# Reading a minibinder's interface with a Flavobacterium DUF86 domain-containing protein

The target is a DUF86 domain-containing protein from Flavobacterium, and the binder is an 80-residue minibinder.

Target sequence: MAKSFAHCKAIGVKENYDFAETEAYDALIIKLTRNSDVFFQQIVKGYFKLKGEDHLFFIDRLNLLEKIGVIDSADALMELKSFRNQAVHEYSAVAFQELYEEAVQLTPFFQKTVSDFTNYLKREGAL

Starting binder sequence: MSRELRKQLRKVQRKLDIAIQISEERPDNEEARRYSAMAHGLSAMVERMAAEGDDERLARVLSELFRFLVRLLRYLRFLR

In silico complex, binder last:
Amino acid sequence: MAKSFAHCKAIGVKENYDFAETEAYDALIIKLTRNSDVFFQQIVKGYFKLKGEDHLFFIDRLNLLEKIGVIDSADALMELKSFRNQAVHEYSAVAFQELYEEAVQLTPFFQKTVSDFTNYLKREGAL
Amino acid sequence: MSRELRKQLRKVQRKLDIAIQISEERPDNEEARRYSAMAHGLSAMVERMAAEGDDERLARVLSELFRFLVRLLRYLRFLR
């Protein structure tokens, strides 16, 4: 994902994209979508299951992680989930290109969140 | 529609979607159901206004709606 992000950042936000540029951004969005699913559905959910808190709603999990300082922002992670849900259902090339700027904005935040949560898990001995 | 107005529209639509997602996690909560219905209605209204082509009116409505949705989402995050 880091290489795809660097590539898209070098392309920048434009009104029109050529084929190679759309391939680069589409790859970033696919990777962001897949990695955020793994993070939310396996890593975060698995952590709460180990803590005996498997009953919490998604927003409750994010609120708790923010409260204890493990993640920076529950709100930004909700933005990422909404982005992911839209990205998996968007079939129009024109509409999909409107996600490109948002993907570049969300990626560094997501990478930091994963890093912070991974470090937390190491400190807790869960990794 | 200008690029700036499209960006403003997408920001509002994102927040409406989040309000729906949070509210629908609580299907037995009457207040959550009311907020879900309101968010769906506001989404349809915004889409109609965008189709009508009055960009100046749309920009004003989106600005007001964005501020309201920021406050609503802060409340919804902790709704039981």

Everything here, from the structures to the effects on binding, is a model's prediction, and nothing has been tested in the lab.

## Helix 1 beside Ser82 and Glu98

Does changing arginine 14 to lysine together with glutamate 25 to aspartate give the starting design, our first reference, better predicted affinity? In the reference, the binder's Arg14 packs on the target's Glu79, Ser82 and Phe83, hydrogen-bonds to Ser82 and Gln86, and forms a salt bridge with Glu102. The binder's Glu25 packs on Phe57 and Phe58 and hydrogen-bonds to the backbone of Phe58. No, the predicted affinity is far poorer, and the reference stays. The model finds no reliable way to dock this mutant. Both mutations keep their charge, so charge alone is probably not enough, but the pair can't show which one matters.

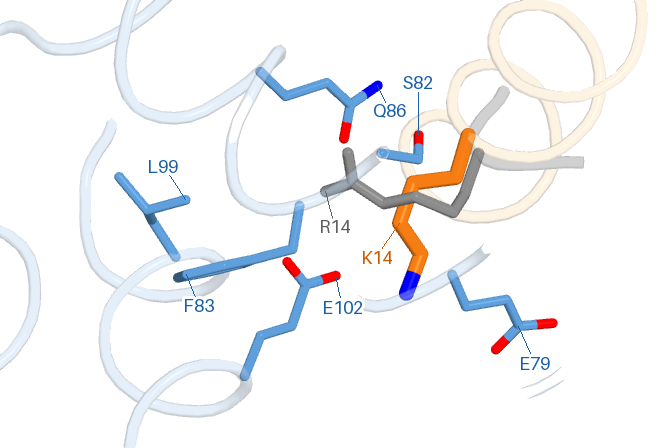
Arginine 14 to lysine, with the old side chain gray, the new one orange and target residues including Glu79, Ser82, Phe83 and Glu102 blue. Each close-up shows one of several predicted models, with close polar atoms joined by dashes; a bond that most other predictions lack is treated as absent in the text.

How does the arginine 6 to tyrosine mutant fare against the target, compared with the reference? Arg6 forms salt bridges with the target's Glu15 and Glu98. The mutant is predicted to fare about equally, so the reference is kept. Tyr6 packs on Val94, Ala95 and Glu98 instead. Nearby, the binder's Arg3 gains a salt bridge with Glu98, while Lys7 loses its own with Glu101 and Arg14 loses its hydrogen bonds to Ser82. New packing and lost polar contacts may roughly cancel.

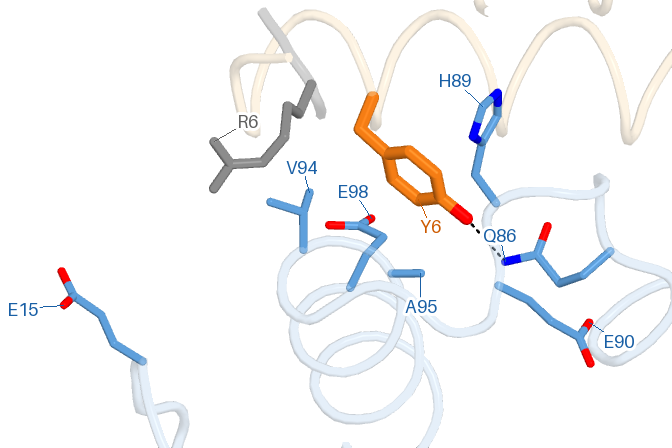
Arginine 6 to tyrosine, near the target's Glu15, Val94, Ala95 and Glu98.

If you tried arginine 14 to phenylalanine, what would you anticipate for binding? This is the same Arg14 that reaches Ser82, Gln86 and Glu102. The model anticipates a large decline, and the reference stands. No trustworthy complex emerges, so there are no new contacts to read. Phenylalanine can pack, but it has neither the charge nor the hydrogen bonding of arginine, which is a likely reason for the loss.

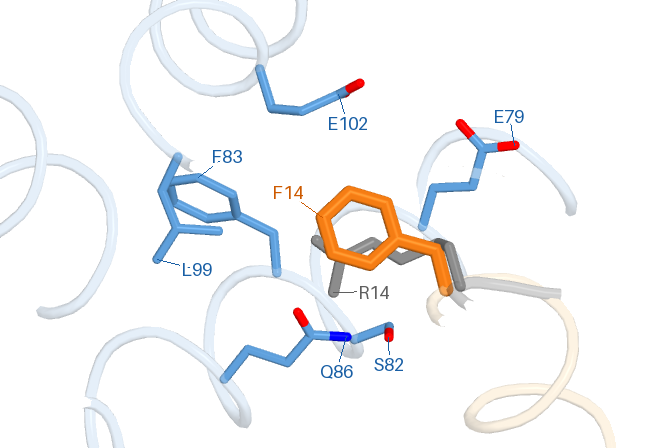
Arginine 14 to phenylalanine, with the target's Glu79, Ser82, Phe83, Gln86 and Glu102.

## Lys15, Asp17 and their neighbors

What happens to predicted affinity when lysine 15 becomes arginine and arginine 77 becomes leucine? The binder's Lys15 forms a salt bridge with the target's Glu79. Arg77, on helix 3, packs on Ile59 and Asp75, forms salt bridges with Glu66 and Asp75, and hydrogen-bonds to Asn63 through both its side chain and its backbone. Predicted affinity falls steeply, and neither mutation is carried forward. The model loses its hold on the binding arrangement. Leucine cannot replace Arg77's charge, which may contribute, though the two mutations are not separated here.

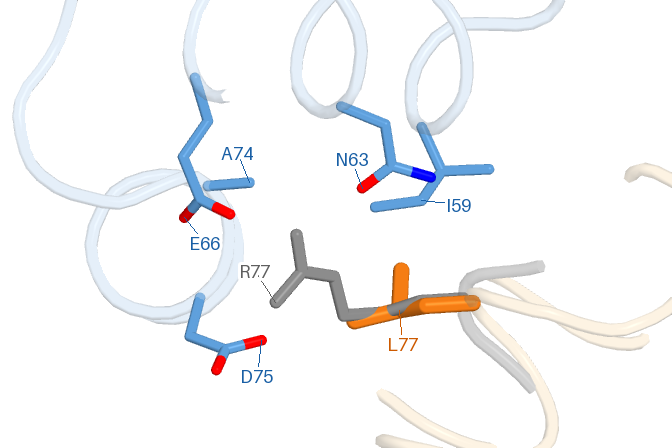
Arginine 77 to leucine, laid onto the reference's pose, near the target's Ile59, Asn63, Glu66 and Asp75.

Compare the aspartate 17 to leucine mutant with the reference: which is expected to bind more tightly? The binder's Asp17 hydrogen-bonds to the target's Ser82. The reference is, by a wide margin, so it stays in place. The mutant has no dependable predicted pose. Leucine's side chain cannot form a hydrogen bond, so losing the partner for Ser82 is a plausible cause.

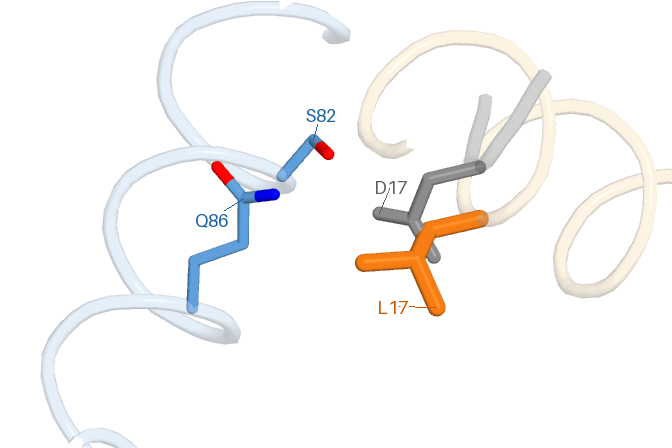
Aspartate 17 to leucine, with the target's Ser82 and Gln86.

Does arginine 14 to lysine, this time on its own, improve predicted affinity over the reference? The residue at stake is again the one that bonds with Ser82, Gln86 and Glu102. No, predicted affinity is far poorer, and Arg14 is retained. Once more the model cannot place the binder with confidence. Lysine keeps the positive charge but has fewer groups for hydrogen bonding, which may be what this spot misses. This single mutation is damaging by itself, so the earlier double mutant says little about Glu25.

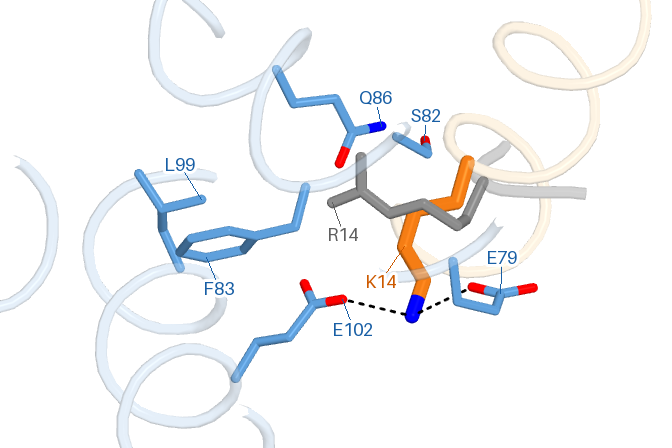
Arginine 14 to lysine alone, with the target's Glu79, Ser82, Phe83 and Glu102.

How would a mutant with lysine 15 to tyrosine and aspartate 17 to asparagine fare? In the reference, Lys15 pairs with the target's Glu79 and Asp17 bonds to Ser82. It is predicted to fare much worse, and the reference is unchanged. No convincing interface is modelled. Both mutations remove a charge, which may hurt, but their separate effects remain unknown.

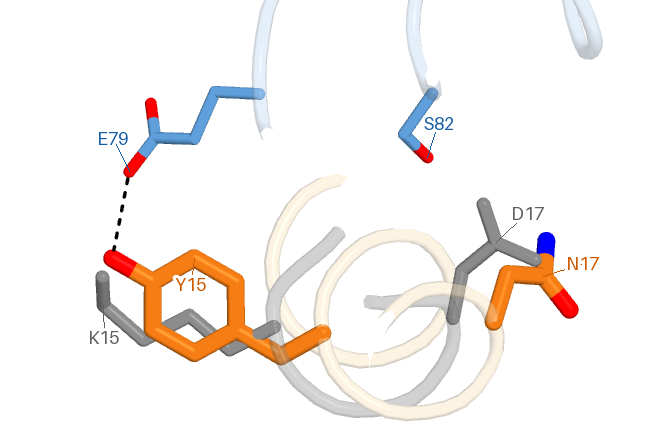
Lysine 15 to tyrosine and aspartate 17 to asparagine, near the target's Glu79 and Ser82.

What outcome would you anticipate from aspartate 17 to glutamine? The residue being replaced holds Ser82 by a hydrogen bond. The prediction is a decline, plain but not as severe as with leucine, and Asp17 stays. Here the model does place the binder. Gln17 only grazes Ser82, Arg14 loses its hydrogen bonds to that same residue, and Glu25 loses its bond to the backbone of Phe58. Arg6 gains packing on Glu98. Glutamine is polar but longer and uncharged, and seems a poor substitute.

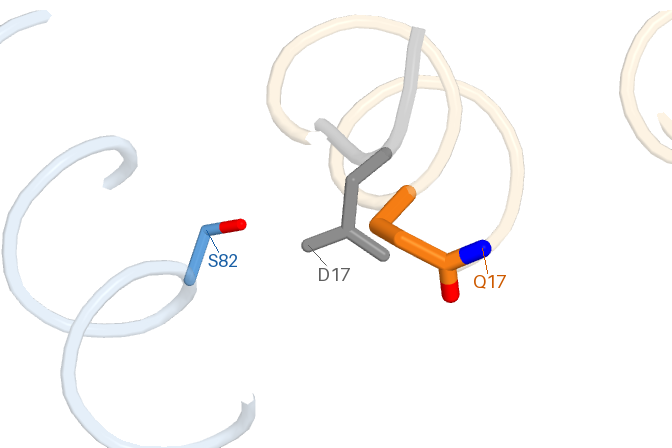
Aspartate 17 to glutamine, beside the target's Ser82.

Describe the change in predicted affinity when arginine 14 becomes leucine and phenylalanine 78 becomes leucine. Arg14 makes the polar contacts already described, and Phe78, on helix 3, packs on the target's Asn63. Predicted affinity drops sharply, and the reference remains. The binding pose is not resolved. Leucine at 14 lacks arginine's charge and hydrogen bonding, a probable factor, while the part played by position 78 can't be judged.

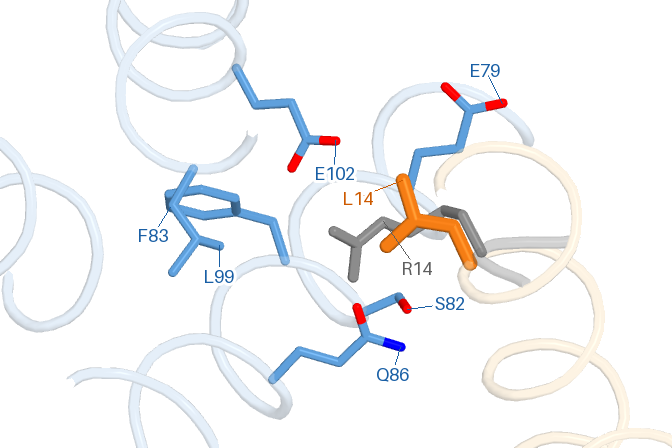
Arginine 14 to leucine, with the target's Glu79, Ser82, Phe83 and Glu102.

## From Arg3 to Arg77

Which is predicted to bind more tightly, the arginine 3 to histidine mutant or the reference? Arg3, near the start of helix 1, forms a salt bridge with the target's Glu101. Neither: they look equivalent, and the reference is kept. His3 hydrogen-bonds to Glu101, so a polar link to the same partner survives, which may be why little changes.

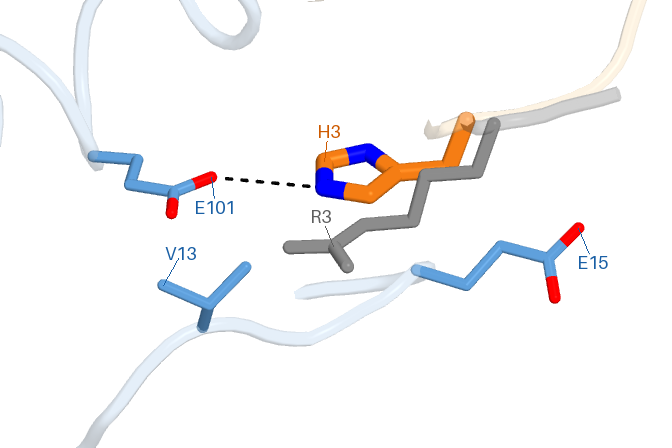
Arginine 3 to histidine, near the target's Val13, Glu15 and Glu101.

Does arginine 77 to histidine give better predicted affinity than the reference? Arg77 sits between the target's Glu66 and Asp75, with Asn63 and Ile59 close by. No, it is far poorer, and Arg77 stays. The model reaches no firm docking. Histidine is smaller and usually mostly uncharged at neutral pH, so it probably can't serve both acidic partners.

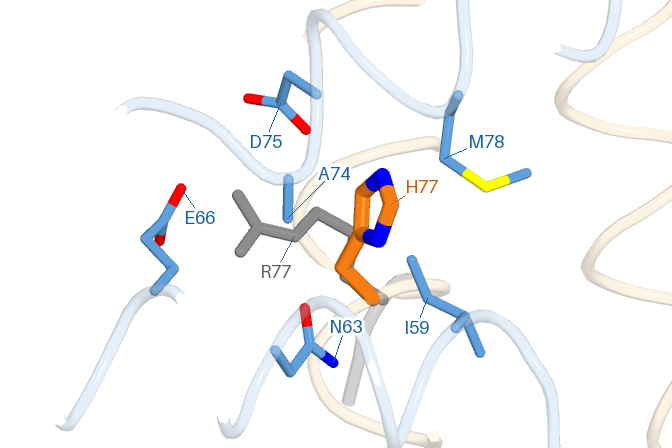
Arginine 77 to histidine, laid onto the reference's pose, with the target's Ile59, Asn63, Glu66 and Asp75.

How does the mutant with lysine 15 to serine and glutamate 25 to arginine compare? Lys15 pairs with the target's Glu79, and Glu25 contacts Phe57 and Phe58. It is predicted to do much worse, so neither mutation is kept. The complex is not confidently modelled. Serine removes one charge and arginine reverses another, and either change could be responsible.

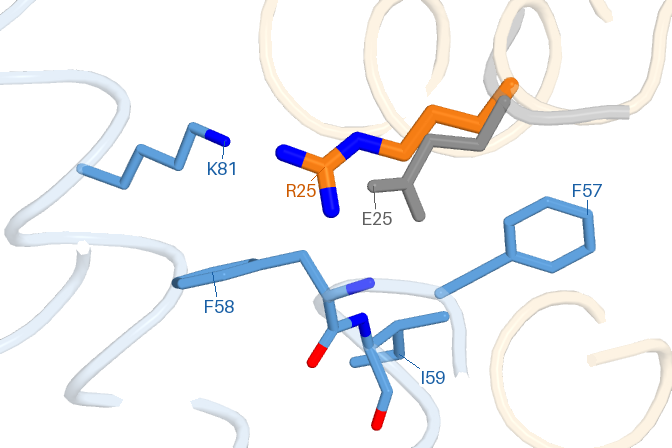
Glutamate 25 to arginine, laid onto the reference's pose, near the target's Phe57, Phe58 and Lys81.

If arginine 26 became lysine and arginine 77 became phenylalanine, what would you expect? Arg26 packs on the target's Phe57 and forms a salt bridge with Asp60, while Arg77 holds Glu66 and Asp75. The model expects a large decline, and the reference survives. No clear pose appears. Phenylalanine removes the charge at 77, which fits the harm histidine does there, but the effect of Lys26 is hidden.

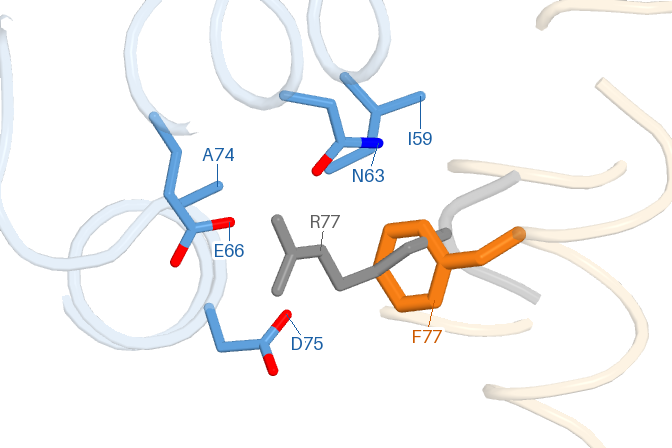
Arginine 77 to phenylalanine, with the target's Ile59, Asn63, Glu66 and Asp75.

## Ile18, Glu25 and Phe78

What does the model predict for isoleucine 18 to arginine with glutamine 21 to leucine? Ile18 packs on the target's Met78, Glu79 and Ser82, and Gln21 lies only loosely against Met78, Lys81, Ser82 and Asn85. Predicted affinity falls a long way, and the reference holds. The interface cannot be modelled with confidence. Putting a large charged side chain where a greasy one packed is a likely problem, though Leu21 may share the blame.

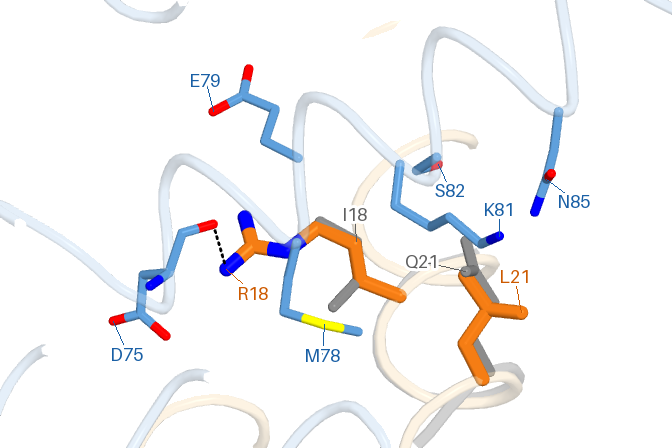
Isoleucine 18 to arginine and glutamine 21 to leucine, near the target's Met78, Glu79, Lys81 and Ser82.

Set the glutamate 25 to lysine, phenylalanine 78 to tyrosine mutant beside the reference: which should bind more tightly? Glu25 bonds to the backbone of the target's Phe58, and Phe78 packs on Asn63. The reference should, by a large predicted margin, and it is retained. The model offers no settled complex. Lysine reverses the charge at 25, a possible cause, but tyrosine's contribution is not isolated.

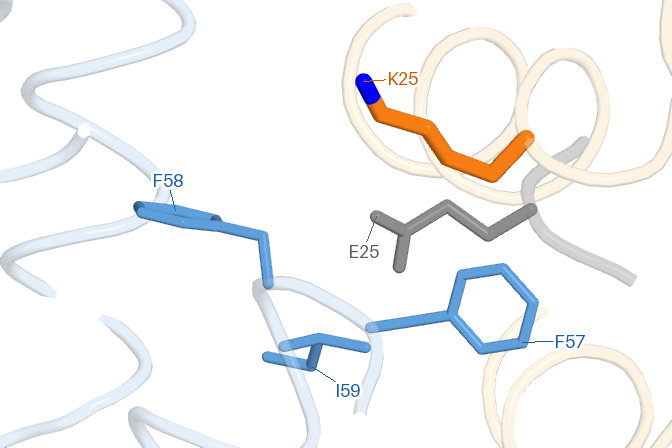
Glutamate 25 to lysine, with the target's Phe57, Phe58 and Ile59.

Do aspartate 17 to phenylalanine and arginine 77 to tyrosine together improve predicted affinity? They replace the partner of the target's Ser82 and the partner of Glu66 and Asp75. No, it becomes far poorer, and both original residues stay. Again there is no pose to rely on. Two charged residues give way to uncharged aromatic ones, which probably suits neither site, although the pair doesn't divide the damage.

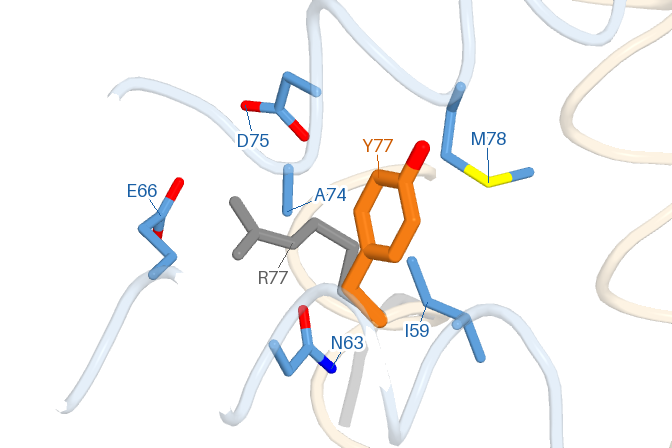
Arginine 77 to tyrosine, laid onto the reference's pose, near the target's Ile59, Asn63, Glu66 and Asp75.

## Pro27, Gln13, Arg74 and Ile22

How does proline 27 to arginine fare against the target? Pro27 lies in the loop after helix 1 and has no lasting contact with the target. The mutant is predicted to fare better, and it becomes the new reference. Arg27 has no steady contact either, so the interface doesn't explain the gain. Added positive charge near a target surface rich in acidic residues might help, but that is only a guess.

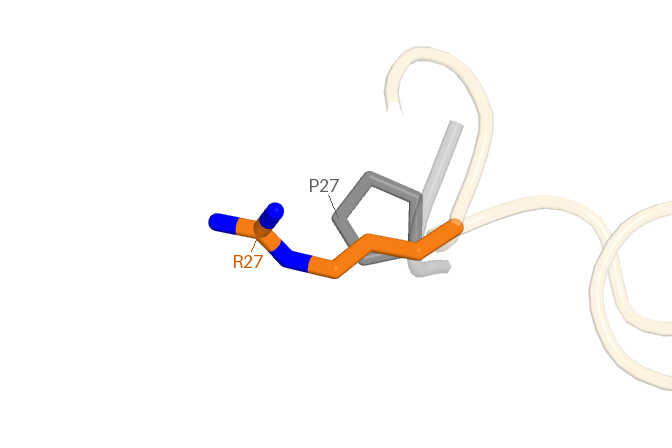
Proline 27 to arginine, with no target residue close enough to be drawn.

With Arg27 in place, what would you anticipate from glutamine 13 to alanine and arginine 74 to lysine? Neither Gln13, on helix 1, nor Arg74, on helix 3, has a steady contact with the target. The model anticipates an improvement, and both mutations join the reference. The new residues make no steady contacts of their own, so the reason is unclear, as is each mutation's share.

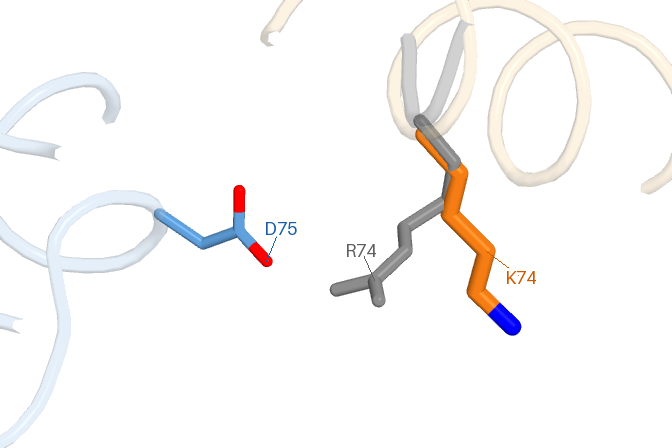
Arginine 74 to lysine, with the target's Asp75 shown.

Describe the predicted effect of adding glutamate 4 to proline and isoleucine 22 to valine to this reference. Glu4, on helix 1, makes no steady contact, while Ile22 packs on the target's Ile59 and Met78. Predicted affinity falls far, and neither mutation is carried forward. Val22 still packs on Ile59 but loses Met78. Elsewhere, Arg10 gains packing on Glu102 and Arg14 on Glu79. Proline tends to disrupt helices, so Pro4 may do harm without touching the target, but the smaller valine could matter too.

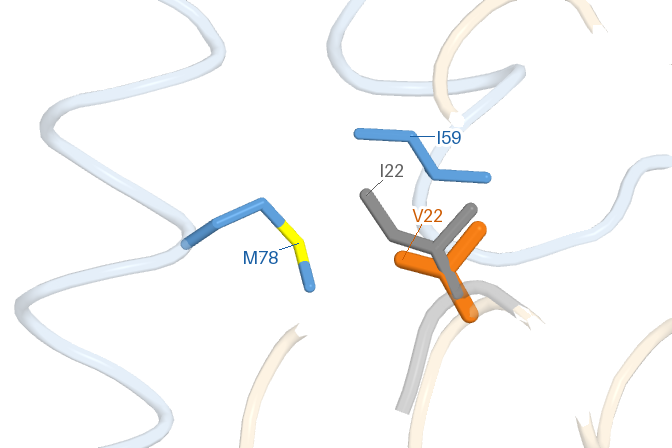
Isoleucine 22 to valine, near the target's Ile59 and Met78.

## The final design

The best design carries proline 27 to arginine, glutamine 13 to alanine and arginine 74 to lysine. It is predicted to bind far better than the starting design. Its modelled interface keeps the main contacts and also shows Arg10 and Arg80, neither of them mutated, in salt bridges with the target's Glu98 and Asp60.

Final binder sequence: MSRELRKQLRKVARKLDIAIQISEERRDNEEARRYSAMAHGLSAMVERMAAEGDDERLARVLSELFRFLVRLLKYLRFLR

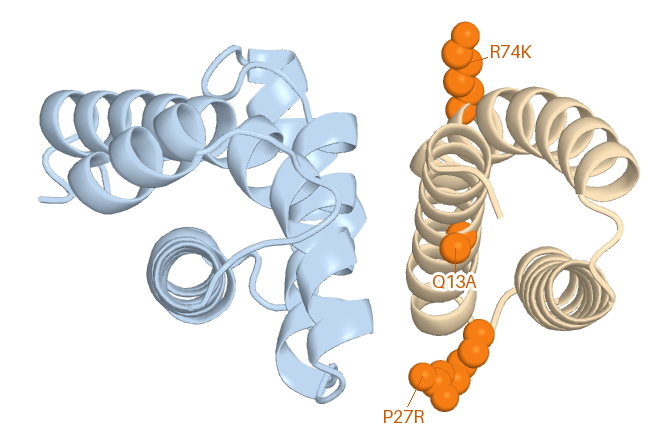
The whole final complex, with the target pale blue, the binder pale orange and the side chains that differ from the start shown as orange spheres.

## What this target wants from a binder

The predictions favor a binder that meets this acidic surface with well-placed positive charge. Position 14 asks for arginine: lysine and phenylalanine each fail alone, and leucine fails alongside another mutation. Position 77 also favors arginine, facing Glu66, Asp75 and Asn63. Histidine alone is costly there, and the mutants carrying leucine, phenylalanine or tyrosine do no better.

Position 17 favors aspartate beside Ser82. Glutamine is worse and leucine much worse, so avoid trading this small acid for a longer neutral or a greasy side chain.

Other positions call for caution rather than firm rules. Lys15, Ile18, Glu25, Arg26 and Phe78 all touch the target, but were changed only in combinations, so keeping them is the safer choice. The same goes for Ile22, which packs on Ile59 and Met78.

The start of helix 1 is more forgiving: histidine at 3 and tyrosine at 6 are each predicted to cost little. Positions without steady target contacts can still matter, as arginine at 27 and the joint change at 13 and 74 suggest. The predictions favor keeping the charged and greasy contacts intact while exploring such outlying positions, and being wary of proline within a helix.